User: The target is a DUF385 domain-containing protein from Archaea: MKISEELFRPILVTKGRKTGKEHSVMLRAVNHNGKIYFSRHRPDGDWFQNAIINSQVKVQYNGTVFTGHAKLVEDEELNKKISELKYPGEERAKEKRVTIEVTLD

The starting design is a 93-residue minibinder: SERERRERLLDEAVDLQERAEDSNPAYGRLFEFLGAWRVKPSDRFELLRAVVRFMRGEDREASVARIEEAIRASDLDPDVREDALRALEEIAQ

In silico complex, binder last:
């Protein structure tokens, strides 16, 4: 694994679902069991929708670009676990989120 | 150090991101600009400070002006800049 931090702030790069243009967004991410997770409260956000429609994504961190593939997390227990890891010990860890899982190439 | 202060501002901006987007989805495009802008470091510290102050409701007029100036001065794709300006206008209303 090239990324060792459990909690980090990469740039997620997705392809626009209508335009095909790349969109970059800085997000708080969780590295768990060798995969990278991005989450948000609402599913209607552009980066989230882009990633589930076009699974080819990039993760940029510490000057390195990693390519990978995204998919929706459908396991509710995993979803809850990721929120707990994202905000350890905080009340906002309990908030409902939708999550994508990125497997790096 | 200046580096440590910048990192804390990045953490704060990203930590506020979810609440901002819940209040107005247009904040999502502001965070896209911040992600793309990362390659233009000359005014990064002041931009991050303006974004954090704006999201906290502090010095809103000055913060909006600073963010708009940074967007207009960027060398990003014109479509990205225009989307960011529209988003800023929407959230500043």
């Amino acid at each position: 694994m090239k990324i060792s931090e459990e909690l980090f702030r990469p740039i997620l790069v997705t392809k626009g679902r209508k335009t095909g243009k790349e969109h970059s967004v800085m997000l708080r991410a969780v590295n768990h069991n060798g995969k990278i997770y991005f989450s948000r409260h609402r599913p209607d956000g552009d980066w989230f929708q882009n990633a589930i429609i076009n699974s080819q994504v990039k993760v940029q961190y510490n000057g390195t670009v990693f390519t990978g593939h995204a998919k929706l997390v459908e396991d509710e227990e995993l979803n809850k676990k990721i929120s707990e890891l994202k905000y350890p010990g905080e009340e906002r860890a309990k908030e409902k989120r939708v999550t994508i899982e990125v497997t790096l190439d | 150090s200046e580096r440590e202060r910048r990192e804390r501002l990045l953490d704060e901006a990203v930590d506020l991101q979810e609440r901002a987007e819940d209040s107005n989805p247009a904040y999502g495009r502001l965070f896209e600009f911040l992600g793309a802008w990362r390659v233009k470091p000359s005014d990064r510290f002041e931009l991050l400070r303006a974004v954090v102050r704006f999201m906290r409701g502090e010095d809103r007029e000055a913060s909006v002006a600073r963010i708009e100036e940074a967007i207009r001065a960027s060398d990003l794709d014109p479509d990205v800049r225009e989307d960011a300006l529209r988003a800023l206008e929407e959230i500043a209303q």

What does the site look like?

Expert: It is rich in positive charge. Acidic residues along binder helix 1 pair with target Arg9, Arg28, Arg40, Lys86, Arg92 and Arg97, while binder Leu10 and Val14 lie against target Met26. On helix 2, binder Glu32 meets target His23, on a strand. The structures and binding effects described here, however plausible, are computed rather than measured.

User: Is the G35L+A36K+D83E mutant predicted to be a stronger or weaker binder than the start?

Expert: Stronger, as modelled, so it becomes the current lead. Binder Gly35 only grazes the target strand, whereas leucine rests against its Ser24, Val25 and Met26, plausibly burying more nonpolar surface. Binder Asp22 also gains a salt bridge to target Arg40. Binder Lys36 and Glu83 make no lasting contact, but no mutation can be credited alone.

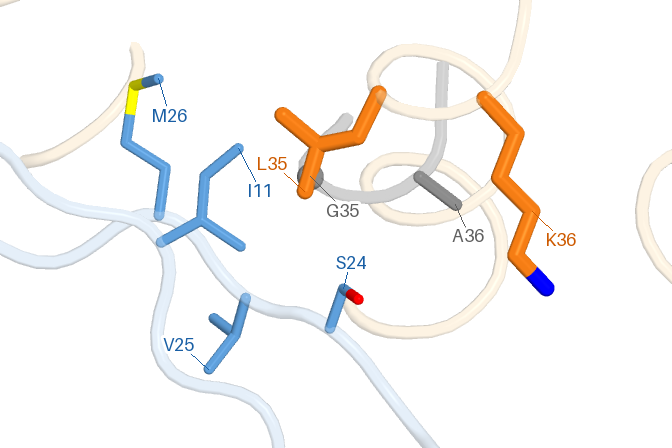
G35L and A36K near target Ser24 and Met26, with old side chains gray, new ones orange and target residues blue. These views use one predicted model apiece and draw its polar contacts as dashes; the discussion ignores those that don't recur across predictions.

User: Would E21Q+E32S+L35F be considered an affinity-maturing change?

Expert: No, it sharply erodes predicted affinity, and the binder has no reliable placement. In the lead, binder Glu21 pairs with target Arg40 and binder Glu32 hydrogen-bonds to target His23 and Ser24. Glutamine lacks the charge, serine lacks the reach, and phenylalanine may crowd the strand.

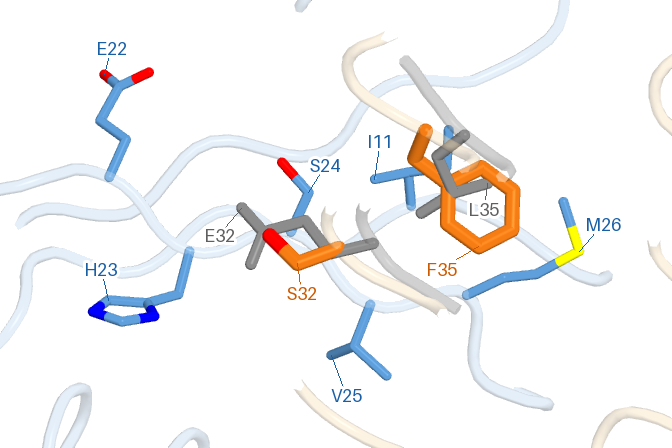
L35F and E32S near target His23, Ser24 and Met26.

User: Evaluate how L35S+E68R affects this binder compared with the current lead.

Expert: It probably underperforms by a wide margin. No dependable complex emerges. Binder Glu68 has no stable contact to lose, so suspicion falls on trading leucine's nonpolar contact for a small polar serine, though the effects are not separated.

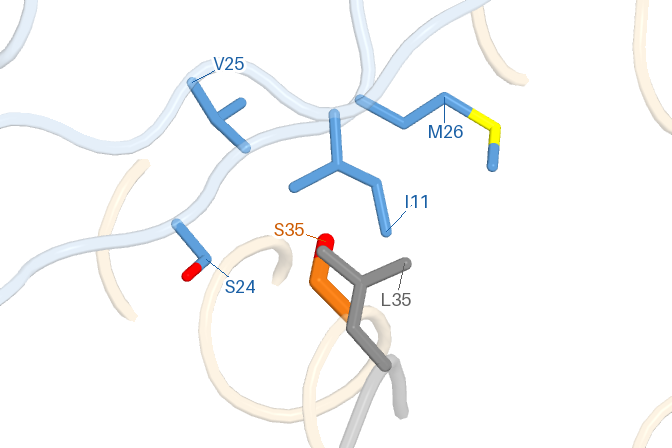
L35S beside target Ile11, Ser24, Val25 and Met26.

User: What does L35A+E68R+E83D do to binding?

Expert: It greatly weakens predicted binding. Binder Ala35 touches target Ile11 and Ser24 but gives up Val25 and Met26, and binder Glu32 loses its hydrogen bond to the target Ser24 backbone. The other mutated residues make no lasting contact, though they could act indirectly.

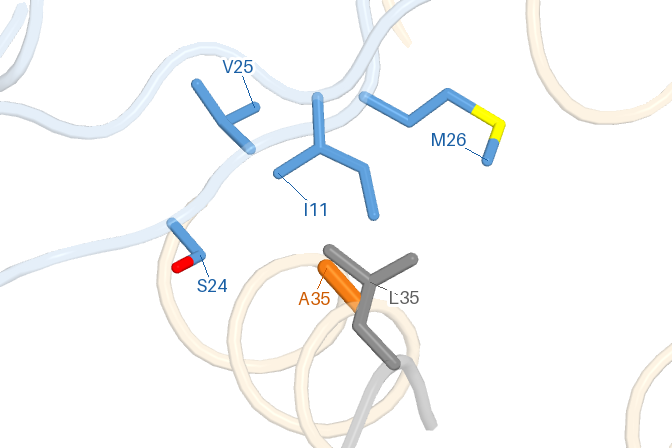
L35A facing target Ile11 and Ser24 through Met26.

User: Does E7M+D22A undermine what the current lead already does well?

Expert: Yes, severely, in the prediction. The binder's position becomes uncertain. In the lead, its Glu7 and Asp22 pair with target Arg9 and Arg40 respectively, so uncharged replacements probably release helix 1 at two widely spaced points.

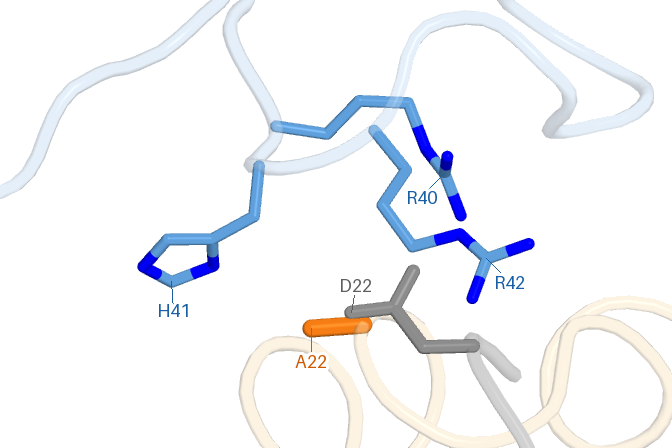
D22A near target Arg40, His41 and Arg42.

User: Is S23E+L35A+K36L expected to bind more strongly or more weakly than the current lead?

Expert: Much more weakly, by prediction. Binder Ala35 keeps target Ser24 and Val25 but not Met26, and binder Glu32 again loses its backbone hydrogen bond. Binder Leu36 now reaches target Ser24, apparently without compensating, while binder Glu23 finds no partner.

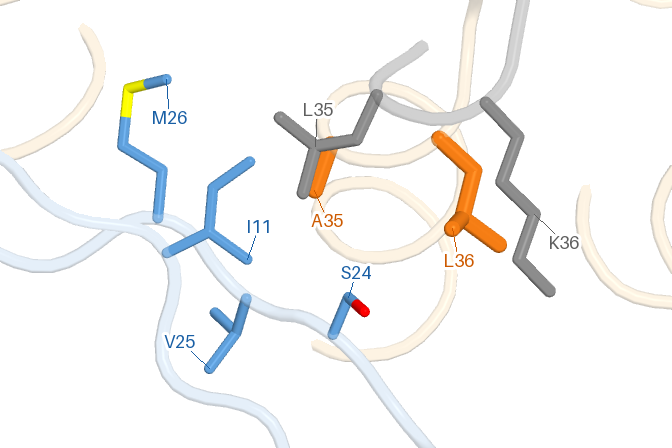
L35A and K36L beside target Ser24, Val25 and Met26.

User: Would D15A+L35H count as affinity maturation?

Expert: No, computed affinity falls steeply. Binder His35 still meets target Val25 and Met26, even hydrogen-bonding to the latter's backbone. However, binder Ala15 cannot keep aspartate's salt bridge to target Arg92, and binder Asp22 loses its bridge to target Arg40. Those losses may outweigh the gains, which include a bridge from binder Glu18 to target Arg97.

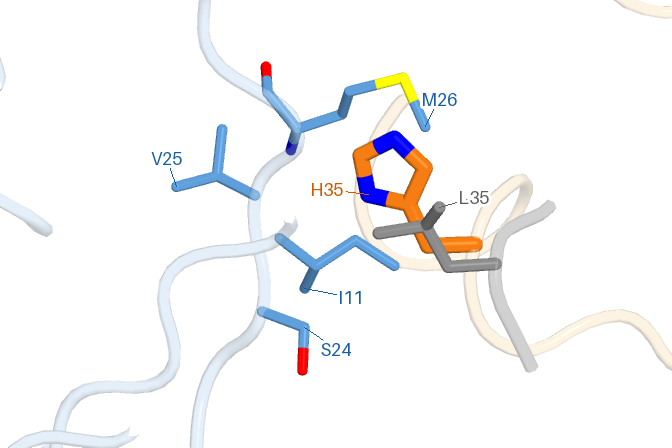
L35H next to target Val25 and Met26.

User: How does D15N+L35H+E83N compare with the current lead?

Expert: It probably does far worse. There is no trustworthy arrangement to inspect. Asparagine resembles binder Asp15 in size but cannot form a salt bridge with target Arg92. That suggests charge matters, although both mutants at this position also carry L35H.

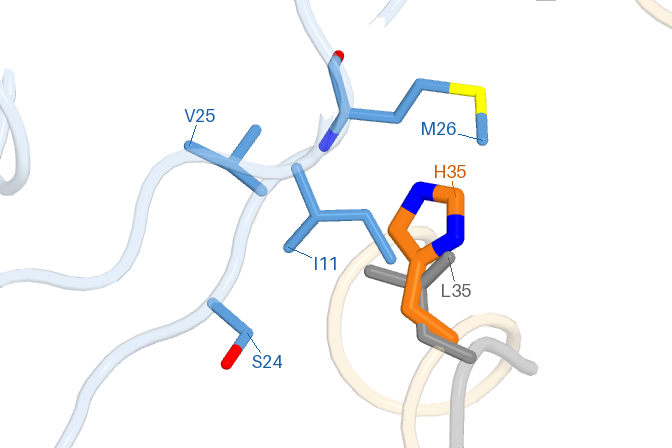
L35H with target Ile11, Ser24, Val25 and Met26.

User: What does D15G+E18D+E32D do to binding?

Expert: Modelled binding weakens drastically, and the docking is unresolved. Glycine removes the charge facing target Arg92 and tends to loosen helices. The aspartates keep their charge but are a carbon shorter, perhaps too short for binder position 18 to reach target Lys86, or position 32 to reach target His23.

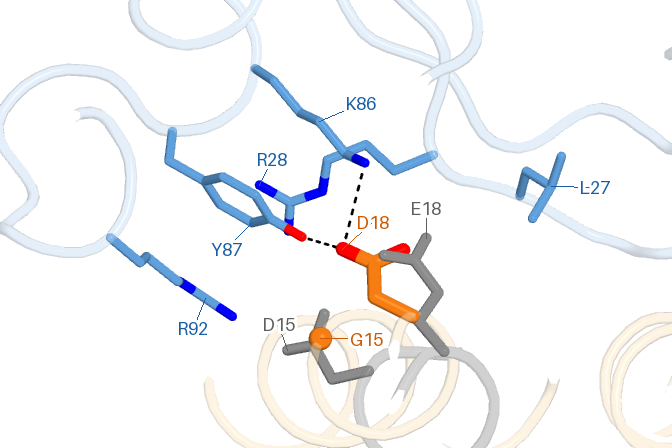
E18D and D15G near target Lys86, Tyr87 and Arg92.

User: Does D11T+E18Q+E21K undermine the current lead?

Expert: Yes, the prediction is much worse, with no convincing bound structure. The original acids pair with target Arg9, Lys86 and Arg40 respectively. Two become neutral and the last positive, which likely suits this basic surface poorly.

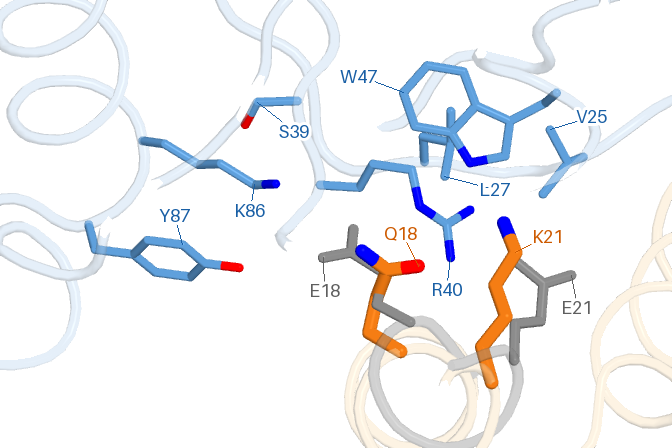
E18Q and E21K, overlaid on the lead's pose, near target Arg40, Lys86 and Tyr87.

User: Is V14I+E46G modelled as a stronger or weaker binder than the current lead?

Expert: Stronger, in the prediction, and both mutations carry forward. Binder Val14 lies against target Met26 and Leu27; the larger isoleucine meets Arg9 and Met26. Binder Glu18 trades its bridge to target Lys86 for hydrogen bonds with target His41, while binder Glu21 loses its bridge to target Arg40. Binder position 46 has no stable contact either way, so isoleucine is the likelier cause, though unproven.

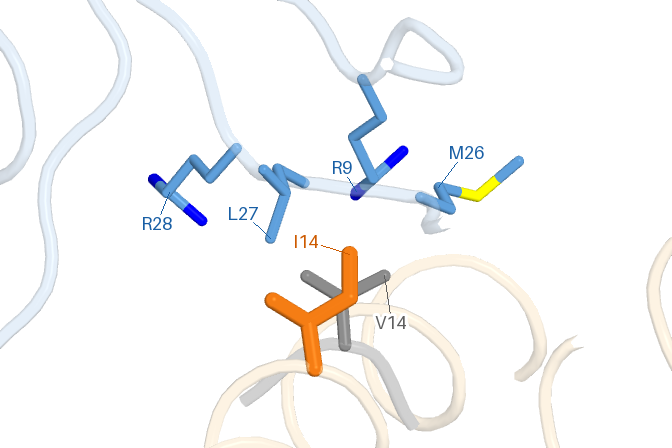
V14I among target Arg9, Met26, Leu27 and Arg28.

User: Would D11G+E32Y+L35I mature the new lead's affinity?

Expert: No, predicted affinity drops heavily, and no clear binding mode remains. Glycine removes binder Asp11's bridges to target Arg9 and Arg28. Bulky tyrosine may not reproduce binder Glu32's hydrogen bonds, and isoleucine, branching nearer the backbone, may fit the strand differently from leucine.

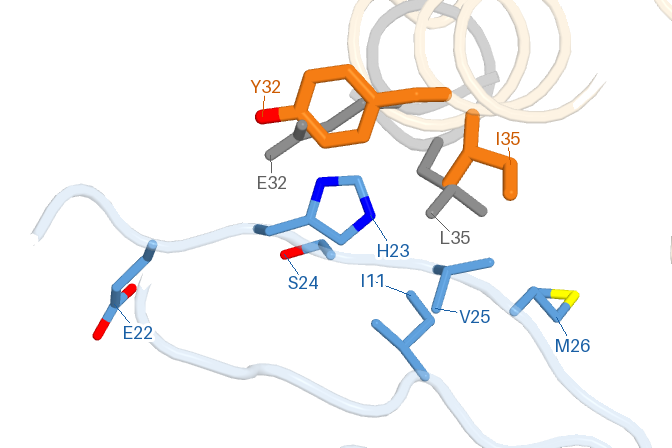
L35I and E32Y beside target His23, Ser24 and Met26.

User: Evaluate E7K+E18N+D22N against the current lead.

Expert: It probably falls far short. The complex is too uncertain to read, but lysine would put a positive charge by target Arg9. The asparagines neutralize the binder acids that engage target Arg40 and His41, presumably worsening the charge match further.

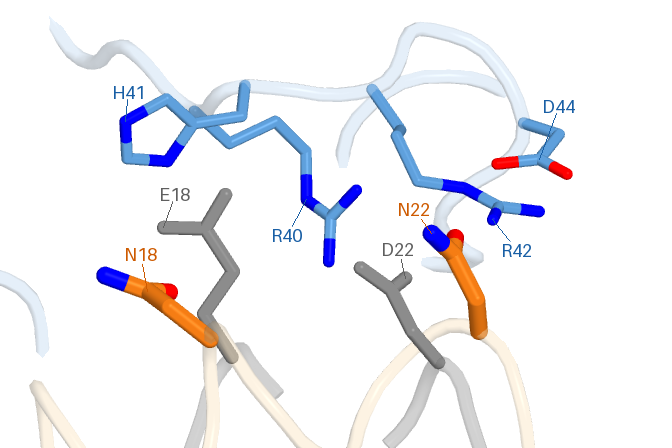
E18N and D22N, superimposed on the lead's pose, near target Arg40, His41 and Arg42.

User: What does L10I+D15P+E18Q do to binding?

Expert: It weakens predicted binding greatly, and the binder shifts. Its Ile10 still touches target Arg9, but its Pro15 loses target Arg92 and its Gln18 loses the hydrogen bonds to target His41. Proline also lacks the backbone hydrogen that helices rely on, so it may distort helix 1.

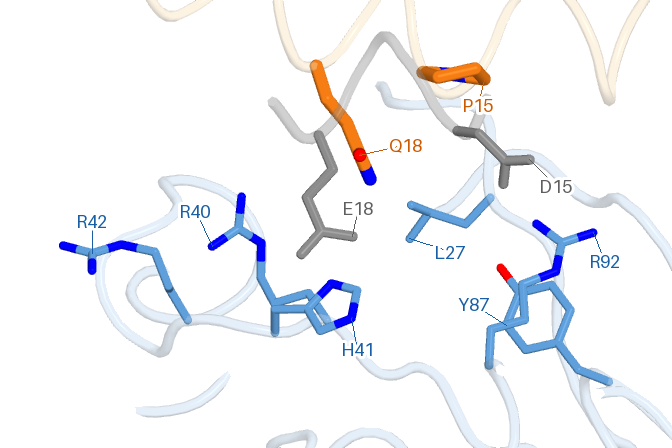
E18Q and D15P near target Arg40, His41 and Arg92.

User: Does E7Q+E18Q+L35N undermine what the current lead does well?

Expert: Yes, badly, as computed. Binder Asn35 hydrogen-bonds to the target Ser24 backbone but lets go of Val25 and Met26. Binder Gln7 and Gln18 only brush target Arg9 and Arg40, and binder Asp15 and Asp22 lose their salt bridges too. Glutamate's shape without its charge seems insufficient, though L35N may share the blame.

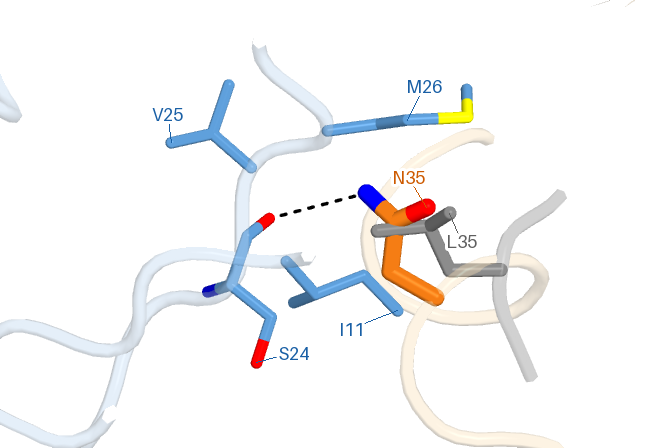
L35N beside target Ile11, Ser24 and Met26.

User: Is E7K+L10F+D15T predicted to be stronger or weaker than the current lead?

Expert: Far weaker, as modelled, with no settled position on the target. The mutations remove the acids paired with target Arg9 and Arg92. Phenylalanine also adds bulk where binder Leu10 meets target Arg9, though whether it clashes is unknown.

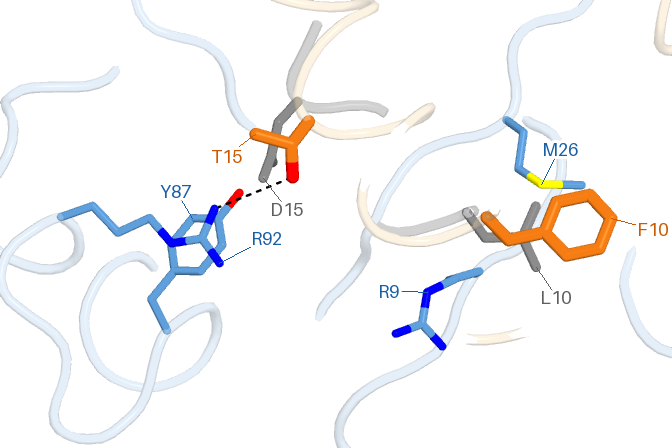
D15T and L10F with target Arg9, Met26 and Arg92.

User: Would I14V+I71S be an affinity-maturing change?

Expert: No, it strongly erodes expected affinity. With valine restored, binder Glu18 leaves target His41 and returns to target Lys86, supporting a link between binder position 14 and those hydrogen bonds. Binder position 71 has no lasting target contact, but serine there might destabilize the fold, so valine cannot be blamed alone.

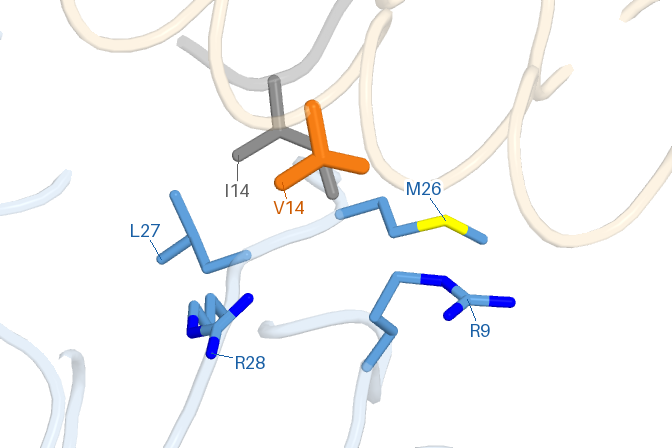
I14V near target Arg9, Met26 and Leu27.

User: Evaluate how D11N+E32S compares with the current lead.

Expert: It probably underperforms greatly, and the binder cannot be placed with confidence. Asparagine removes the charge shared by target Arg9 and Arg28, while serine is likely too short to reach target His23 and Ser24. Both contacting helices would then lose an attachment.

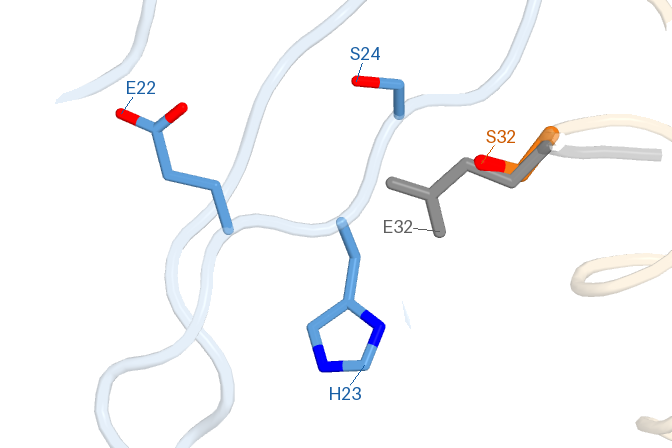
E32S beside target Glu22, His23 and Ser24.

User: What does L35A+L48I+R49E do to binding?

Expert: It strengthens predicted binding, making this the current lead. Binder Ala35 retains only target Ser24, and binder positions 48 and 49 make no stable contact. Elsewhere, binder Glu21 regains target Arg40 and binder Ile14 adds target Leu27. The contacts do not really explain the gain. R49E makes the binder more negative, which might suit this basic site. Since L35A also appears in two much poorer mutants, its effect may depend on context, or its companions may decide the outcome.

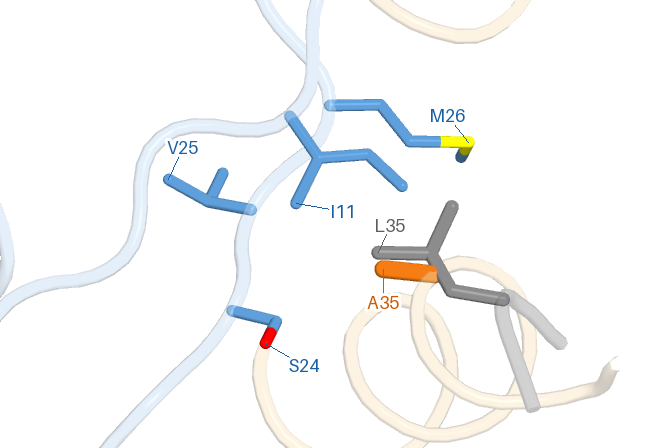
L35A alongside target Ile11, Ser24, Val25 and Met26.

User: Which design is best overall?

Expert: That last lead, which is predicted to be far better than the start. It carries V14I+G35A+A36K+E46G+L48I+R49E+D83E.

Its sequence is: SERERRERLLDEAIDLQERAEDSNPAYGRLFEFLAKWRVKPSDRFGLIEAVVRFMRGEDREASVARIEEAIRASDLDPDVREEALRALEEIAQ

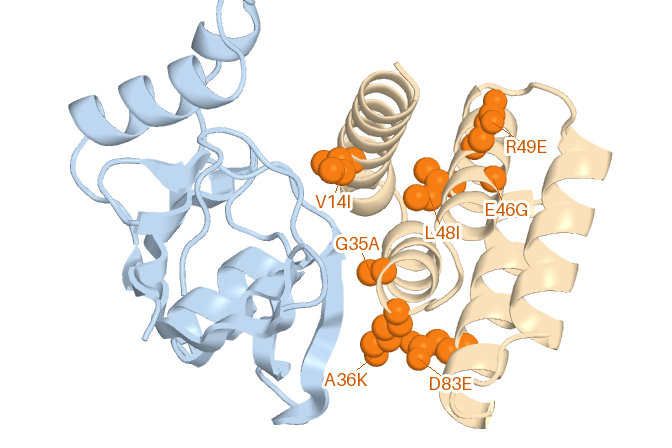
The whole final complex, with the target pale blue, the binder pale orange and side chains that differ from the start as orange spheres.

User: What does this target want from a binder?

Expert: The predictions favor an acidic face on binder helix 1: Glu7 and Asp11 for target Arg9, Asp11 also for target Arg28, Asp15 for target Arg92, and Glu21 and Asp22 for target Arg40. They favor long glutamates at binder positions 18 and 32, the first hydrogen-bonding to target His41 and the second to target His23 and the Ser24 backbone. Between these polar contacts, nonpolar binder Leu10, Ile14, Phe31 and Leu34 gather around target Met26. Binder position 35 accepts leucine or, in some settings, alanine against the strand.

They disfavor neutralizing, shortening or reversing the interface acids, putting glycine or proline within helix 1, and placing polar, aromatic or beta-branched residues at binder position 35. Every mutant combines several mutations, so each of these preferences is an inference.